Fitting a nanobody to a helix-turn-helix protein

An exposed valine on a helix sits at the heart of this site, with a methionine beside it and polar and charged side chains around them. The target is an HTH cro/C1-type domain-containing protein, and the binder is a nanobody. Every structure here is a prediction, and every effect on binding comes from scoring those models, not from measurement.

Target sequence: MSVLKNRLKEHRSARNLTQADLAVMAQVSRKTINTIENEVFIPSTLLALSLARVLDVKVEDLFYLEET

Starting nanobody: EVQLVESGGGLVQPGGSLRLSCAASGRTEGIYTAGWFRQAPGQEREFVALIRFIDGSTDYSDSAKGRFTISRDNAKNTVYLQMNSLKPEDTGVYFCAAARRGRPVKLYWGQGTQVTVSS

Modelled complex:
């Protein structure tokens, strides 16, 4: 089965943004950002695309599938 | 640039109410969202509420739901947080934040206003 992985922390950190900063920009709670980064919460397609837009990257740069 | 100034904090007894204001000045065209966060000593900044300017939709943390209301006065470039039924756990510095459209998106934080709930 596939598991959703992400590079959200890497892209956020490269831009010197805190989780709270990114939460404001993406219009979600900081907890939402934290749980995505820790692979506890799988974002909706809308949220994934919004994060990519805010960070000015492709959604595939942020999220990918890994087989287990 | 954009400057955000919070006001309305203070000392209040448990069960009391406060209304926080966040006034925006400067280049405020293009702000598309604002929110409130809070921070107690030794803790990370915690989400409280946000409002989306396009449709007025809001989100609240679990601790804020039913007690706090975020609202916006577009004519005054001001966002409010009405806090009712305050508890000691609500004590902290409350920060206003806003994001402005652009390439890159620009993020602004206020200086914070202290809220203390004690018996």
């Amino acid at each position: 089965m596939s598991v959703l992985k992400n590079r959200l922390k890497e892209h956020r950190s490269a831009r010197n943004l805190t989780q709270a900063d990114l939460a404001v920009m993406a219009q979600v709670s900081r907890k939402t950002i934290n749980t995505i980064e820790n692979e506890v919460f799988i974002p909706s397609t809308l949220l994934a695309l919004s994060l990519a837009r805010v960070l000015d990257v492709k959604v595939e740069d942020l999220f990918y599938l890994e087989e287990t | 640039e954009v400057q955000l100034v919070e006001s309305g904090g203070g000392l209040v007894q448990p069960g009391g109410s406060l209304r926080l204001s966040c006034a925006a000045s400067g280049r405020t065209e293009g702000i598309y969202t604002a929110g409130w966060f809070r921070q107690a000593p030794g803790q990370e900044r915690e989400f409280v509420a946000l409002i989306r300017f396009i449709d007025g939709s809001t989100d609240y943390s679990d601790s804020a739901k039913g007690r706090f209301t975020i609202s916006r006065d577009n004519a005054k470039n001001t966002v409010y947080l009405q806090m009712n039924s305050l508890k000691p756990e609500d004590t902290g510095v409350y920060f206003c934040a806003a994001a402005r459209r652009g390439r890159p998106v620009k993020l602004y934080w206020g200086q914070g206003t202290q809220v203390t709930v004690s018996s």

Numbering runs sequentially along each chain, without an antibody scheme, and residues belong to the binder unless called the target's. At the start, framework Phe37 and Trp109, CDR1 Thr33 and CDR3 Leu107 gather around target Val24, while CDR1 and CDR2 both meet target Gln27. Each mutant is made from, and compared with, the best design so far, called the template.

What happens with p.Tyr32Ile in CDR1, p.Arg52Ala in CDR2 and p.Pro104Lys in CDR3? Predicted affinity rises, and this mutant becomes the template. Lys104 forms a salt bridge with target Asp56, where proline had no lasting contact. Tyr32's hydrogen bond to the backbone of target Met25 gives way to one from Ile32's backbone to target Gln27, and Ala52 loses arginine's bond to that glutamine's backbone. The pose also shifts, pairing framework Arg45 with target Asp21 and letting Thr33 bond to the backbone of target Val24. The new charge pairs plausibly help, but no single replacement can take the credit.

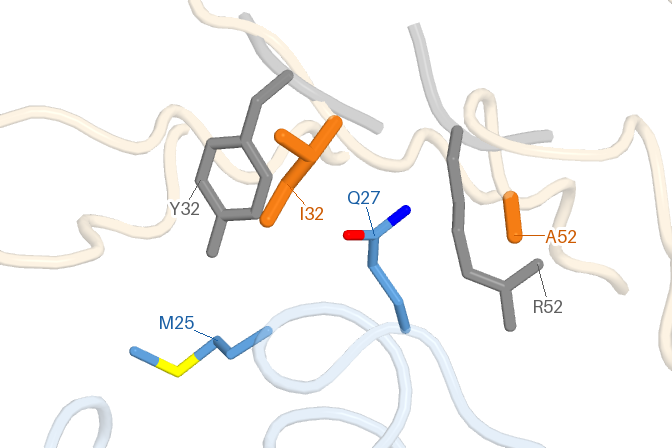
The replacements p.Tyr32Ile and p.Arg52Ala, with old side chains gray, new ones orange, and target Met25 and Gln27 blue. Each close-up shows one of several predicted models, with close polar atoms joined by dashes; the description keeps to bonds found in a majority of the models.

How does the template respond to p.Thr33Glu in CDR1 and p.Lys104His in CDR3? The modelled interaction gets much weaker, and the nanobody cannot be placed reliably. Thr33 lay against target Val24, where a longer, charged glutamate may not fit. Histidine, shorter and mostly neutral, is also a doubtful substitute for lysine opposite target Asp56.

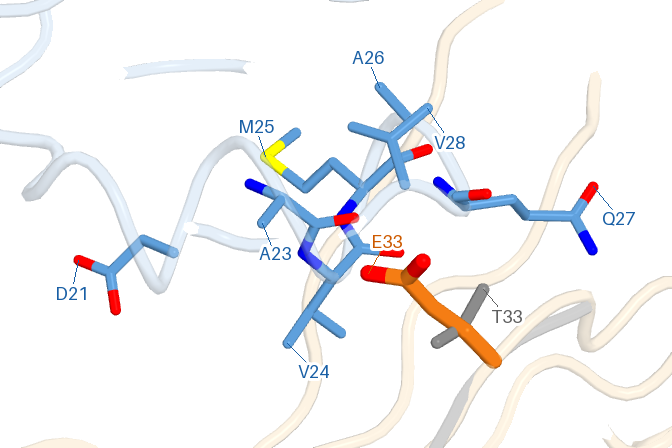
The replacement p.Thr33Glu, laid onto the template's pose near target Val24, Met25 and Gln27.

What do p.Arg100Tyr and p.Lys106Tyr, both in CDR3, do? The mutant is superior by the score and becomes the template. Neither position holds a steady contact with the target before or after, so the contacts do not explain the gain.

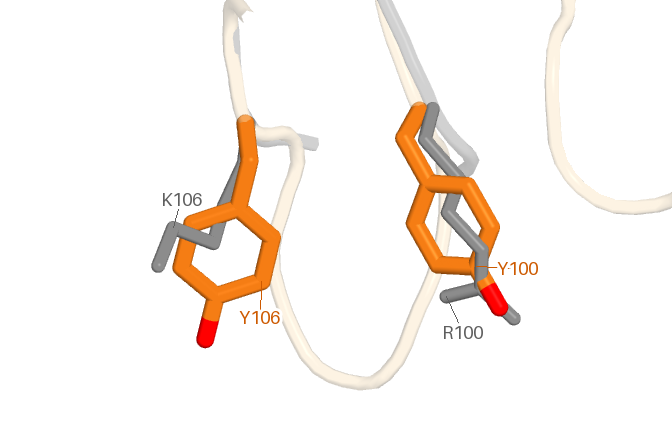
The replacements p.Arg100Tyr and p.Lys106Tyr, with no target residue close enough to draw.

What follows from p.Gly102Val and p.Val105Tyr in the same loop? Predicted affinity falls sharply, with no dependable pose. Gly102 only grazed target Arg53, while Val105 rested on target Met25 and Val54. A tyrosine ring may be too large for that hydrophobic patch, or valine may deny the loop a conformation that glycine allows.

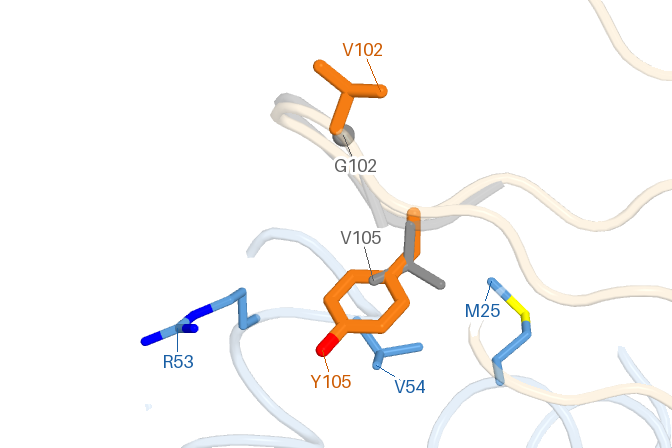
The replacements p.Val105Tyr and p.Gly102Val with target Met25, Arg53 and Val54.

How do p.Ile54Gln in CDR2 and p.Ala99Leu in CDR3 fare? They are predicted to destabilize the complex greatly, leaving its arrangement uncertain. Ile54 lay against target Gln27, and Ala99 against target Val24. Leucine keeps alanine's nonpolar character, so any harm from it probably comes from size, though the polar glutamine could also be responsible.

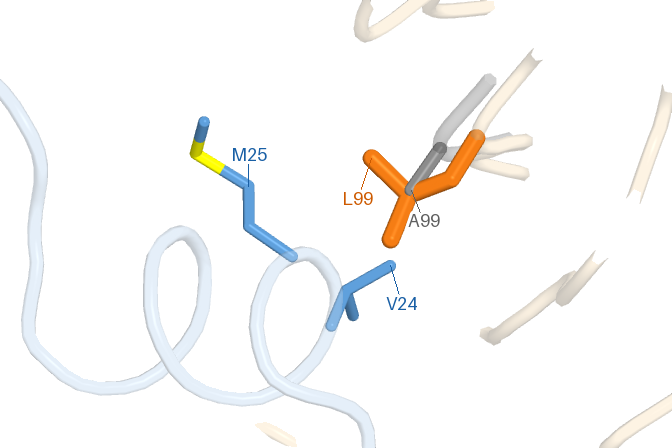
The replacement p.Ala99Leu beside target Val24 and Met25.

What is the effect of p.Arg101Thr with p.Lys104Ile in CDR3? The mutant is inferior by the score, so the template stays. Thr101 hydrogen bonds to target Arg53, replacing a close approach of like charges, which looks favorable. Ile104 still touches target Asp56 but cannot form lysine's salt bridge. That loss probably outweighs any relief at position 101.

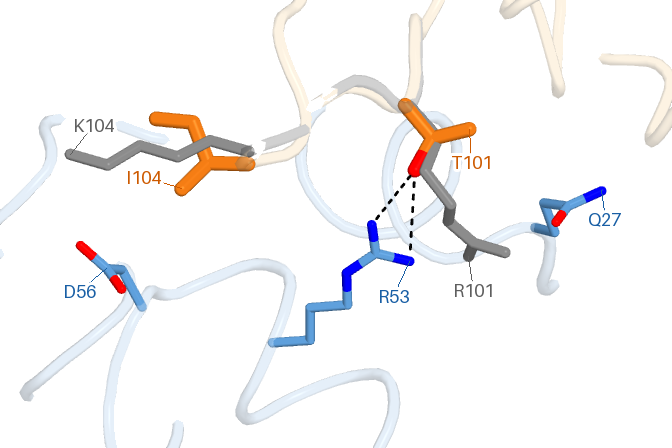
The replacements p.Arg101Thr and p.Lys104Ile with target Gln27, Arg53 and Asp56.

And p.Thr33Ser in CDR1 with p.Arg101Asp in CDR3? The modelled interaction gets stronger, and both replacements enter the template. Asp101 turns the like-charge encounter with target Arg53 into a salt bridge. Ser33 keeps threonine's packing on target Val24 and the hydrogen bond to its backbone, while the backbones of Phe53 and Ile54 gain bonds to target Gln27. The charge reversal is the most obvious explanation, although it is not tested alone.

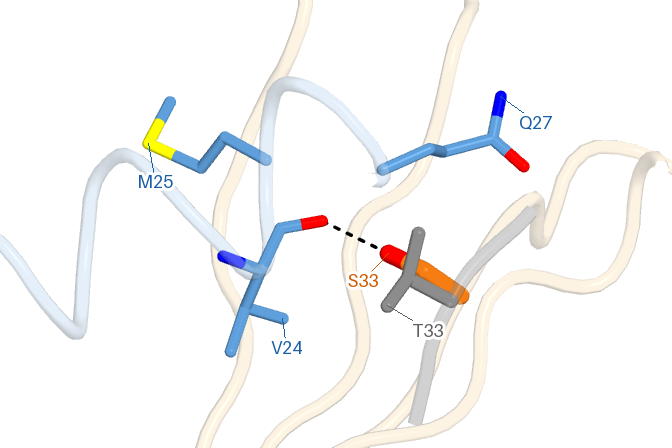
The replacement p.Thr33Ser beside target Val24, Met25 and Gln27.

What comes of p.Phe53Ile and p.Ile54Ala in CDR2 plus p.Val105Ile in CDR3? Predicted affinity falls. Both CDR2 positions lose their backbone hydrogen bonds to target Gln27 and now scarcely reach it, and Ala52 loses its packing there too. Ile105 keeps valine's contacts with target Met25 and Val54, which points to CDR2 as the likelier cause. Side chains may matter here by holding the backbone in place.

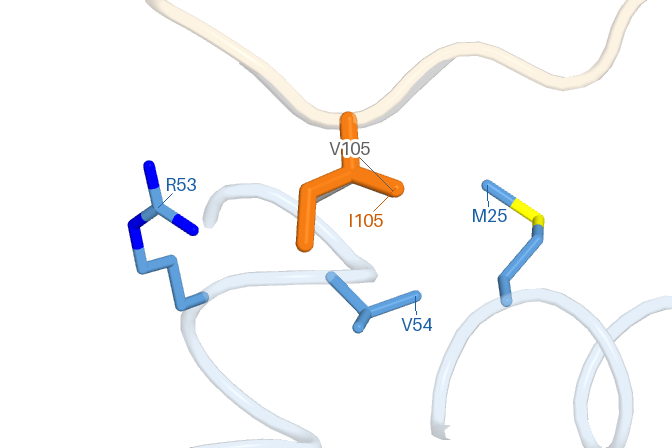
The replacement p.Val105Ile with target Met25, Arg53 and Val54.

How does CDR3 take p.Ala99Ile, p.Asp101Tyr and p.Gly102Tyr? This mutant is far inferior by the score and yields no trustworthy pose. It removes the charge that paired with target Arg53 and replaces the glycine whose backbone bonded to that arginine. It also puts a branched side chain where Ala99 met target Val24 and Met25. Lost attraction and crowding could both contribute.

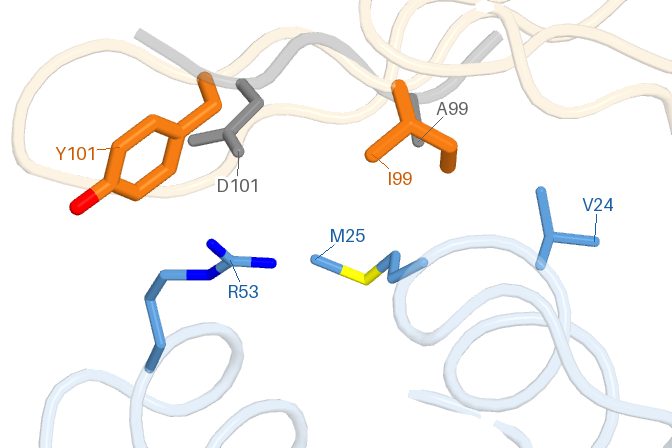
The replacements p.Ala99Ile and p.Asp101Tyr with target Val24, Met25 and Arg53.

What about p.Ser33Arg and p.Gly35Ala in CDR1? A large fall in predicted affinity follows, and the binding mode is unresolved. Ser33 bonded to the backbone of target Val24, and Gly35 just brushed that residue. Both replacements add volume, arginine far more than alanine, where there is probably little to spare.

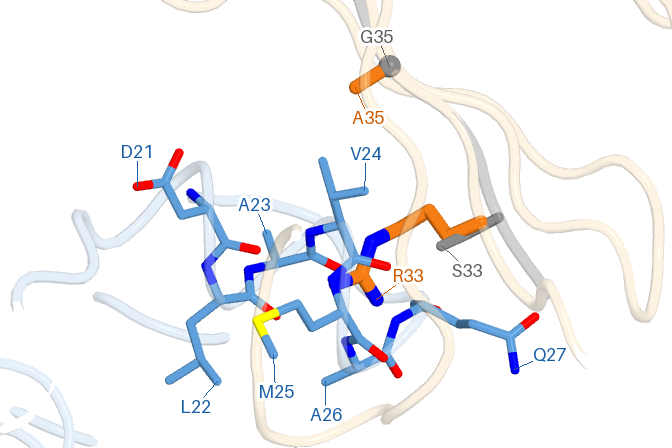
The replacements p.Ser33Arg and p.Gly35Ala, laid onto the template's pose near target Ala23, Val24 and Met25.

Where do p.Leu50Trp and p.Phe53His in CDR2, with p.Gly102Asp in CDR3, lead? The modelled interaction becomes far weaker. Leu50 touched target Ala23 and Val24, whereas Trp50 spreads over target Val24, Gln27 and Val28 and bonds to the backbone of the last. However, His53 and Ile54 lose their bonds to target Gln27, Ser33 loses its packing on target Val24, and Asp102 lets go of target Arg53. The tryptophan's new contacts apparently fail to repay losses across all three loops.

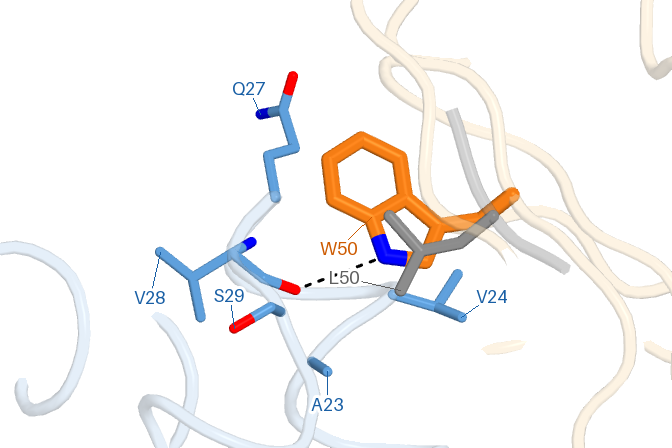
The replacement p.Leu50Trp with target Ala23, Val24, Gln27 and Val28.

What results from p.Ala52Phe and p.Ile54Leu in CDR2 with p.Leu107Phe in CDR3? The set is predicted to destabilize the complex severely, and no credible pose emerges. Ala52 and Ile54 lay against target Gln27, and Leu107 against target Asp21, Val24 and Met25. All three positions stay hydrophobic, which suggests a problem of size or shape.

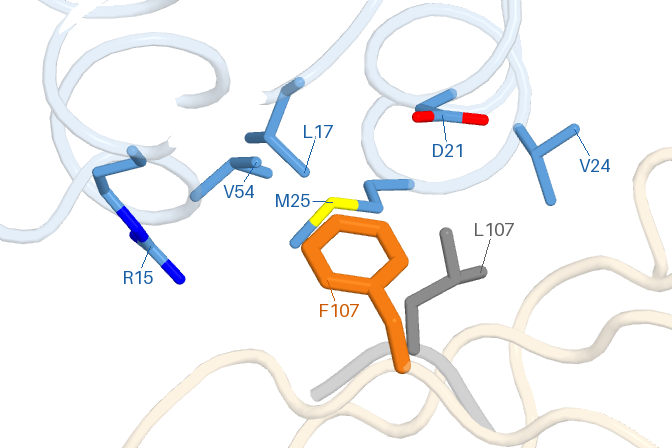
The replacement p.Leu107Phe, laid onto the template's pose near target Asp21, Val24 and Met25.

How does p.Asp59Asn in CDR2 combine with p.Asp101Trp and p.Lys104Asn in CDR3? Predicted affinity falls steeply. Trp101 lies against target Ser50, Arg53 and Val54 and bonds to the backbone of target Met25, but the salt bridges to target Arg53 and Asp56 are gone. Asn59 loses aspartate's bond to the backbone of target Arg30, and Ile54 leaves target Gln27. Extra aromatic packing seems a poor exchange for these polar contacts.

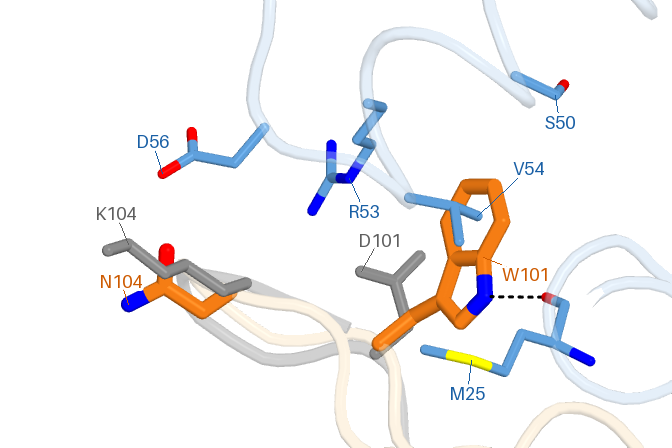
The replacements p.Asp101Trp and p.Lys104Asn with target Met25, Arg53, Val54 and Asp56.

What do p.Leu50Ser and p.Asp59Ile do in CDR2? By the score the mutant is far inferior, and its placement is uncertain. Serine offers little of the nonpolar surface that Leu50 set against target Ala23 and Val24. Isoleucine's side chain cannot hydrogen bond to the backbone of target Arg30, Asp59's partner. Either loss might loosen this side of the interface.

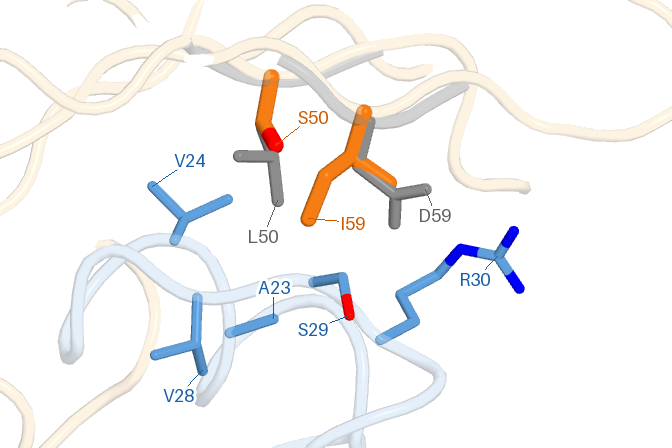
The replacements p.Asp59Ile and p.Leu50Ser, laid onto the template's pose near target Ala23, Val24, Ser29 and Arg30.

What if p.Ser33Lys in CDR1 accompanies p.Leu107Val in CDR3? The modelled interaction weakens greatly, without a reliable pose. Lysine brings length and charge to serine's place against target Val24. Valine is shorter than leucine and may fail to span target Asp21, Val24 and Met25. The two effects cannot be separated.

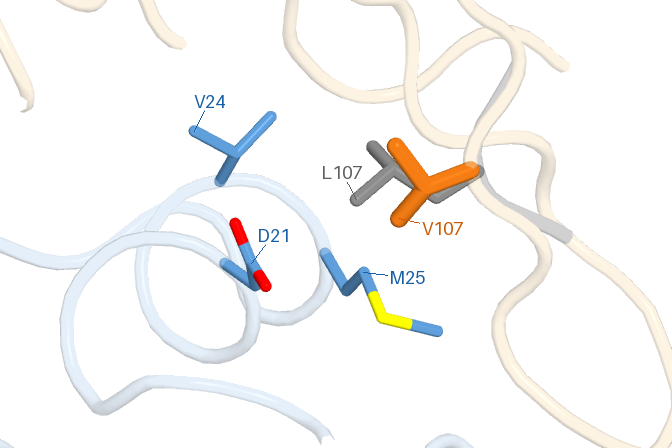
The replacement p.Leu107Val, laid onto the template's pose beside target Asp21, Val24 and Met25.

How do p.Ala34Pro in CDR1 and p.Leu107Glu in CDR3 compare with the template? Predicted affinity is much lower, and the model settles on no convincing pose. Glutamate would put a negative charge near target Asp21 and against the nonpolar surface that leucine covered. Ala34 hardly met target Val24, but proline could distort the backbone next to Ser33.

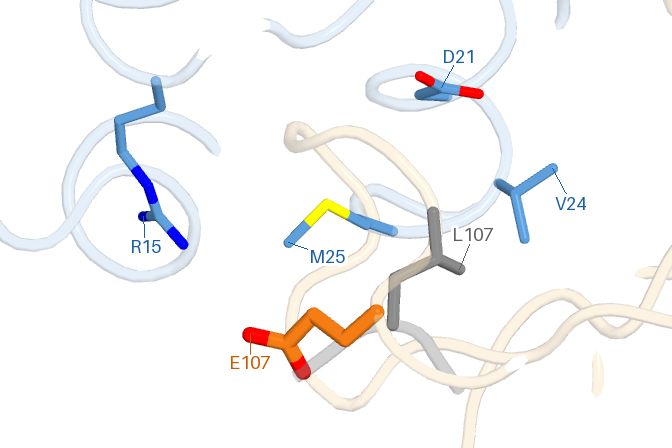
The replacement p.Leu107Glu, laid onto the template's pose near target Arg15, Asp21, Val24 and Met25.

What happens with p.Ser33Asp, p.Asp59Phe and p.Ala99Ile, one in each CDR? Together they are predicted to destabilize the complex markedly, and the new contacts cannot be read with confidence. Charged aspartate lacks serine's hydroxyl donor for the backbone of target Val24. Phenylalanine probably forfeits the bond to target Arg30, and isoleucine may crowd target Val24 and Met25.

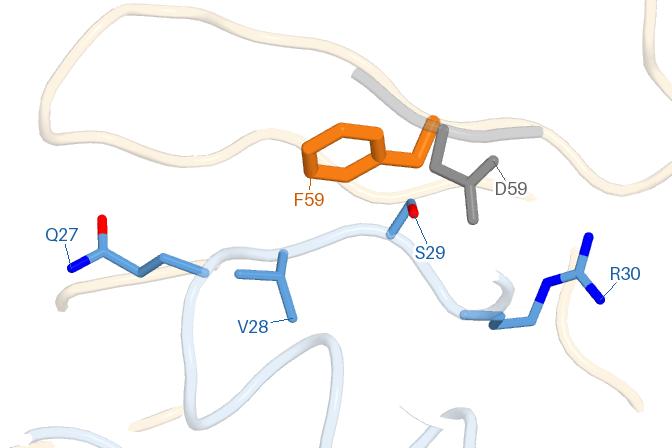
The replacement p.Asp59Phe, laid onto the template's pose near target Val28, Ser29 and Arg30.

What is the outcome of p.Gly35Asp in CDR1 with p.Gly102Asp in CDR3? The mutant is far inferior by the score, with no well-defined pose. Asp35 would bring a charge close to the nonpolar target Val24. Asp102 might seem a partner for target Arg53, but it made no lasting contact in the earlier mutant carrying it, so glycine's backbone bond may be more useful.

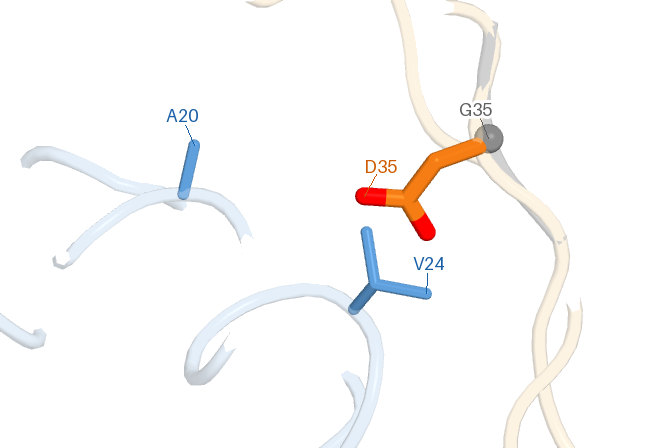
The replacement p.Gly35Asp, laid onto the template's pose near target Ala20 and Val24.

The best design overall is the template carrying p.Tyr32Ile, p.Thr33Ser, p.Arg52Ala, p.Arg100Tyr, p.Arg101Asp, p.Pro104Lys and p.Lys106Tyr. It is far superior to the start by the score, and its interface is predicted with confidence.

Final nanobody: EVQLVESGGGLVQPGGSLRLSCAASGRTEGIISAGWFRQAPGQEREFVALIAFIDGSTDYSDSAKGRFTISRDNAKNTVYLQMNSLKPEDTGVYFCAAAYDGRKVYLYWGQGTQVTVSS

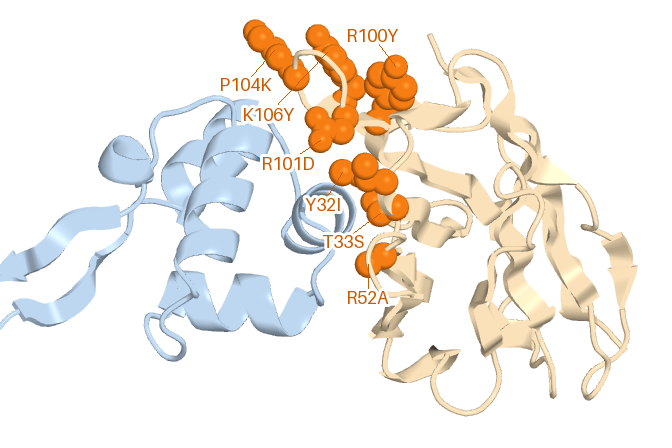
The whole final complex, with the target pale blue, the binder pale orange and side chains that differ from the start as orange spheres.

Against this target, the predictions favor a closely fitted nonpolar center. Phe37, Leu50, Ala99 and Leu107 surround target Val24, Val105 covers target Met25 and Val54, and Phe47 meets target Ala20. Around that center they favor complementary charges: Arg45 for target Asp21, Asp101 for target Arg53 and Lys104 for target Asp56. Hydrogen bonds involving backbone complete the fit, joining a small hydroxyl residue at 33 to target Val24, Phe53 and Ile54 to target Gln27, Asp59 to target Arg30, and Gly102 to target Arg53.

Because every mutant combines replacements, advice about single positions remains an inference. The predictions favor keeping glycine at 35 and 102, alanine at 99, and leucine at 50 and 107. They disfavor long or charged side chains at 33, added bulk around the target's central valine and methionine, and giving up salt bridges or backbone hydrogen bonds in exchange for more aromatic contact.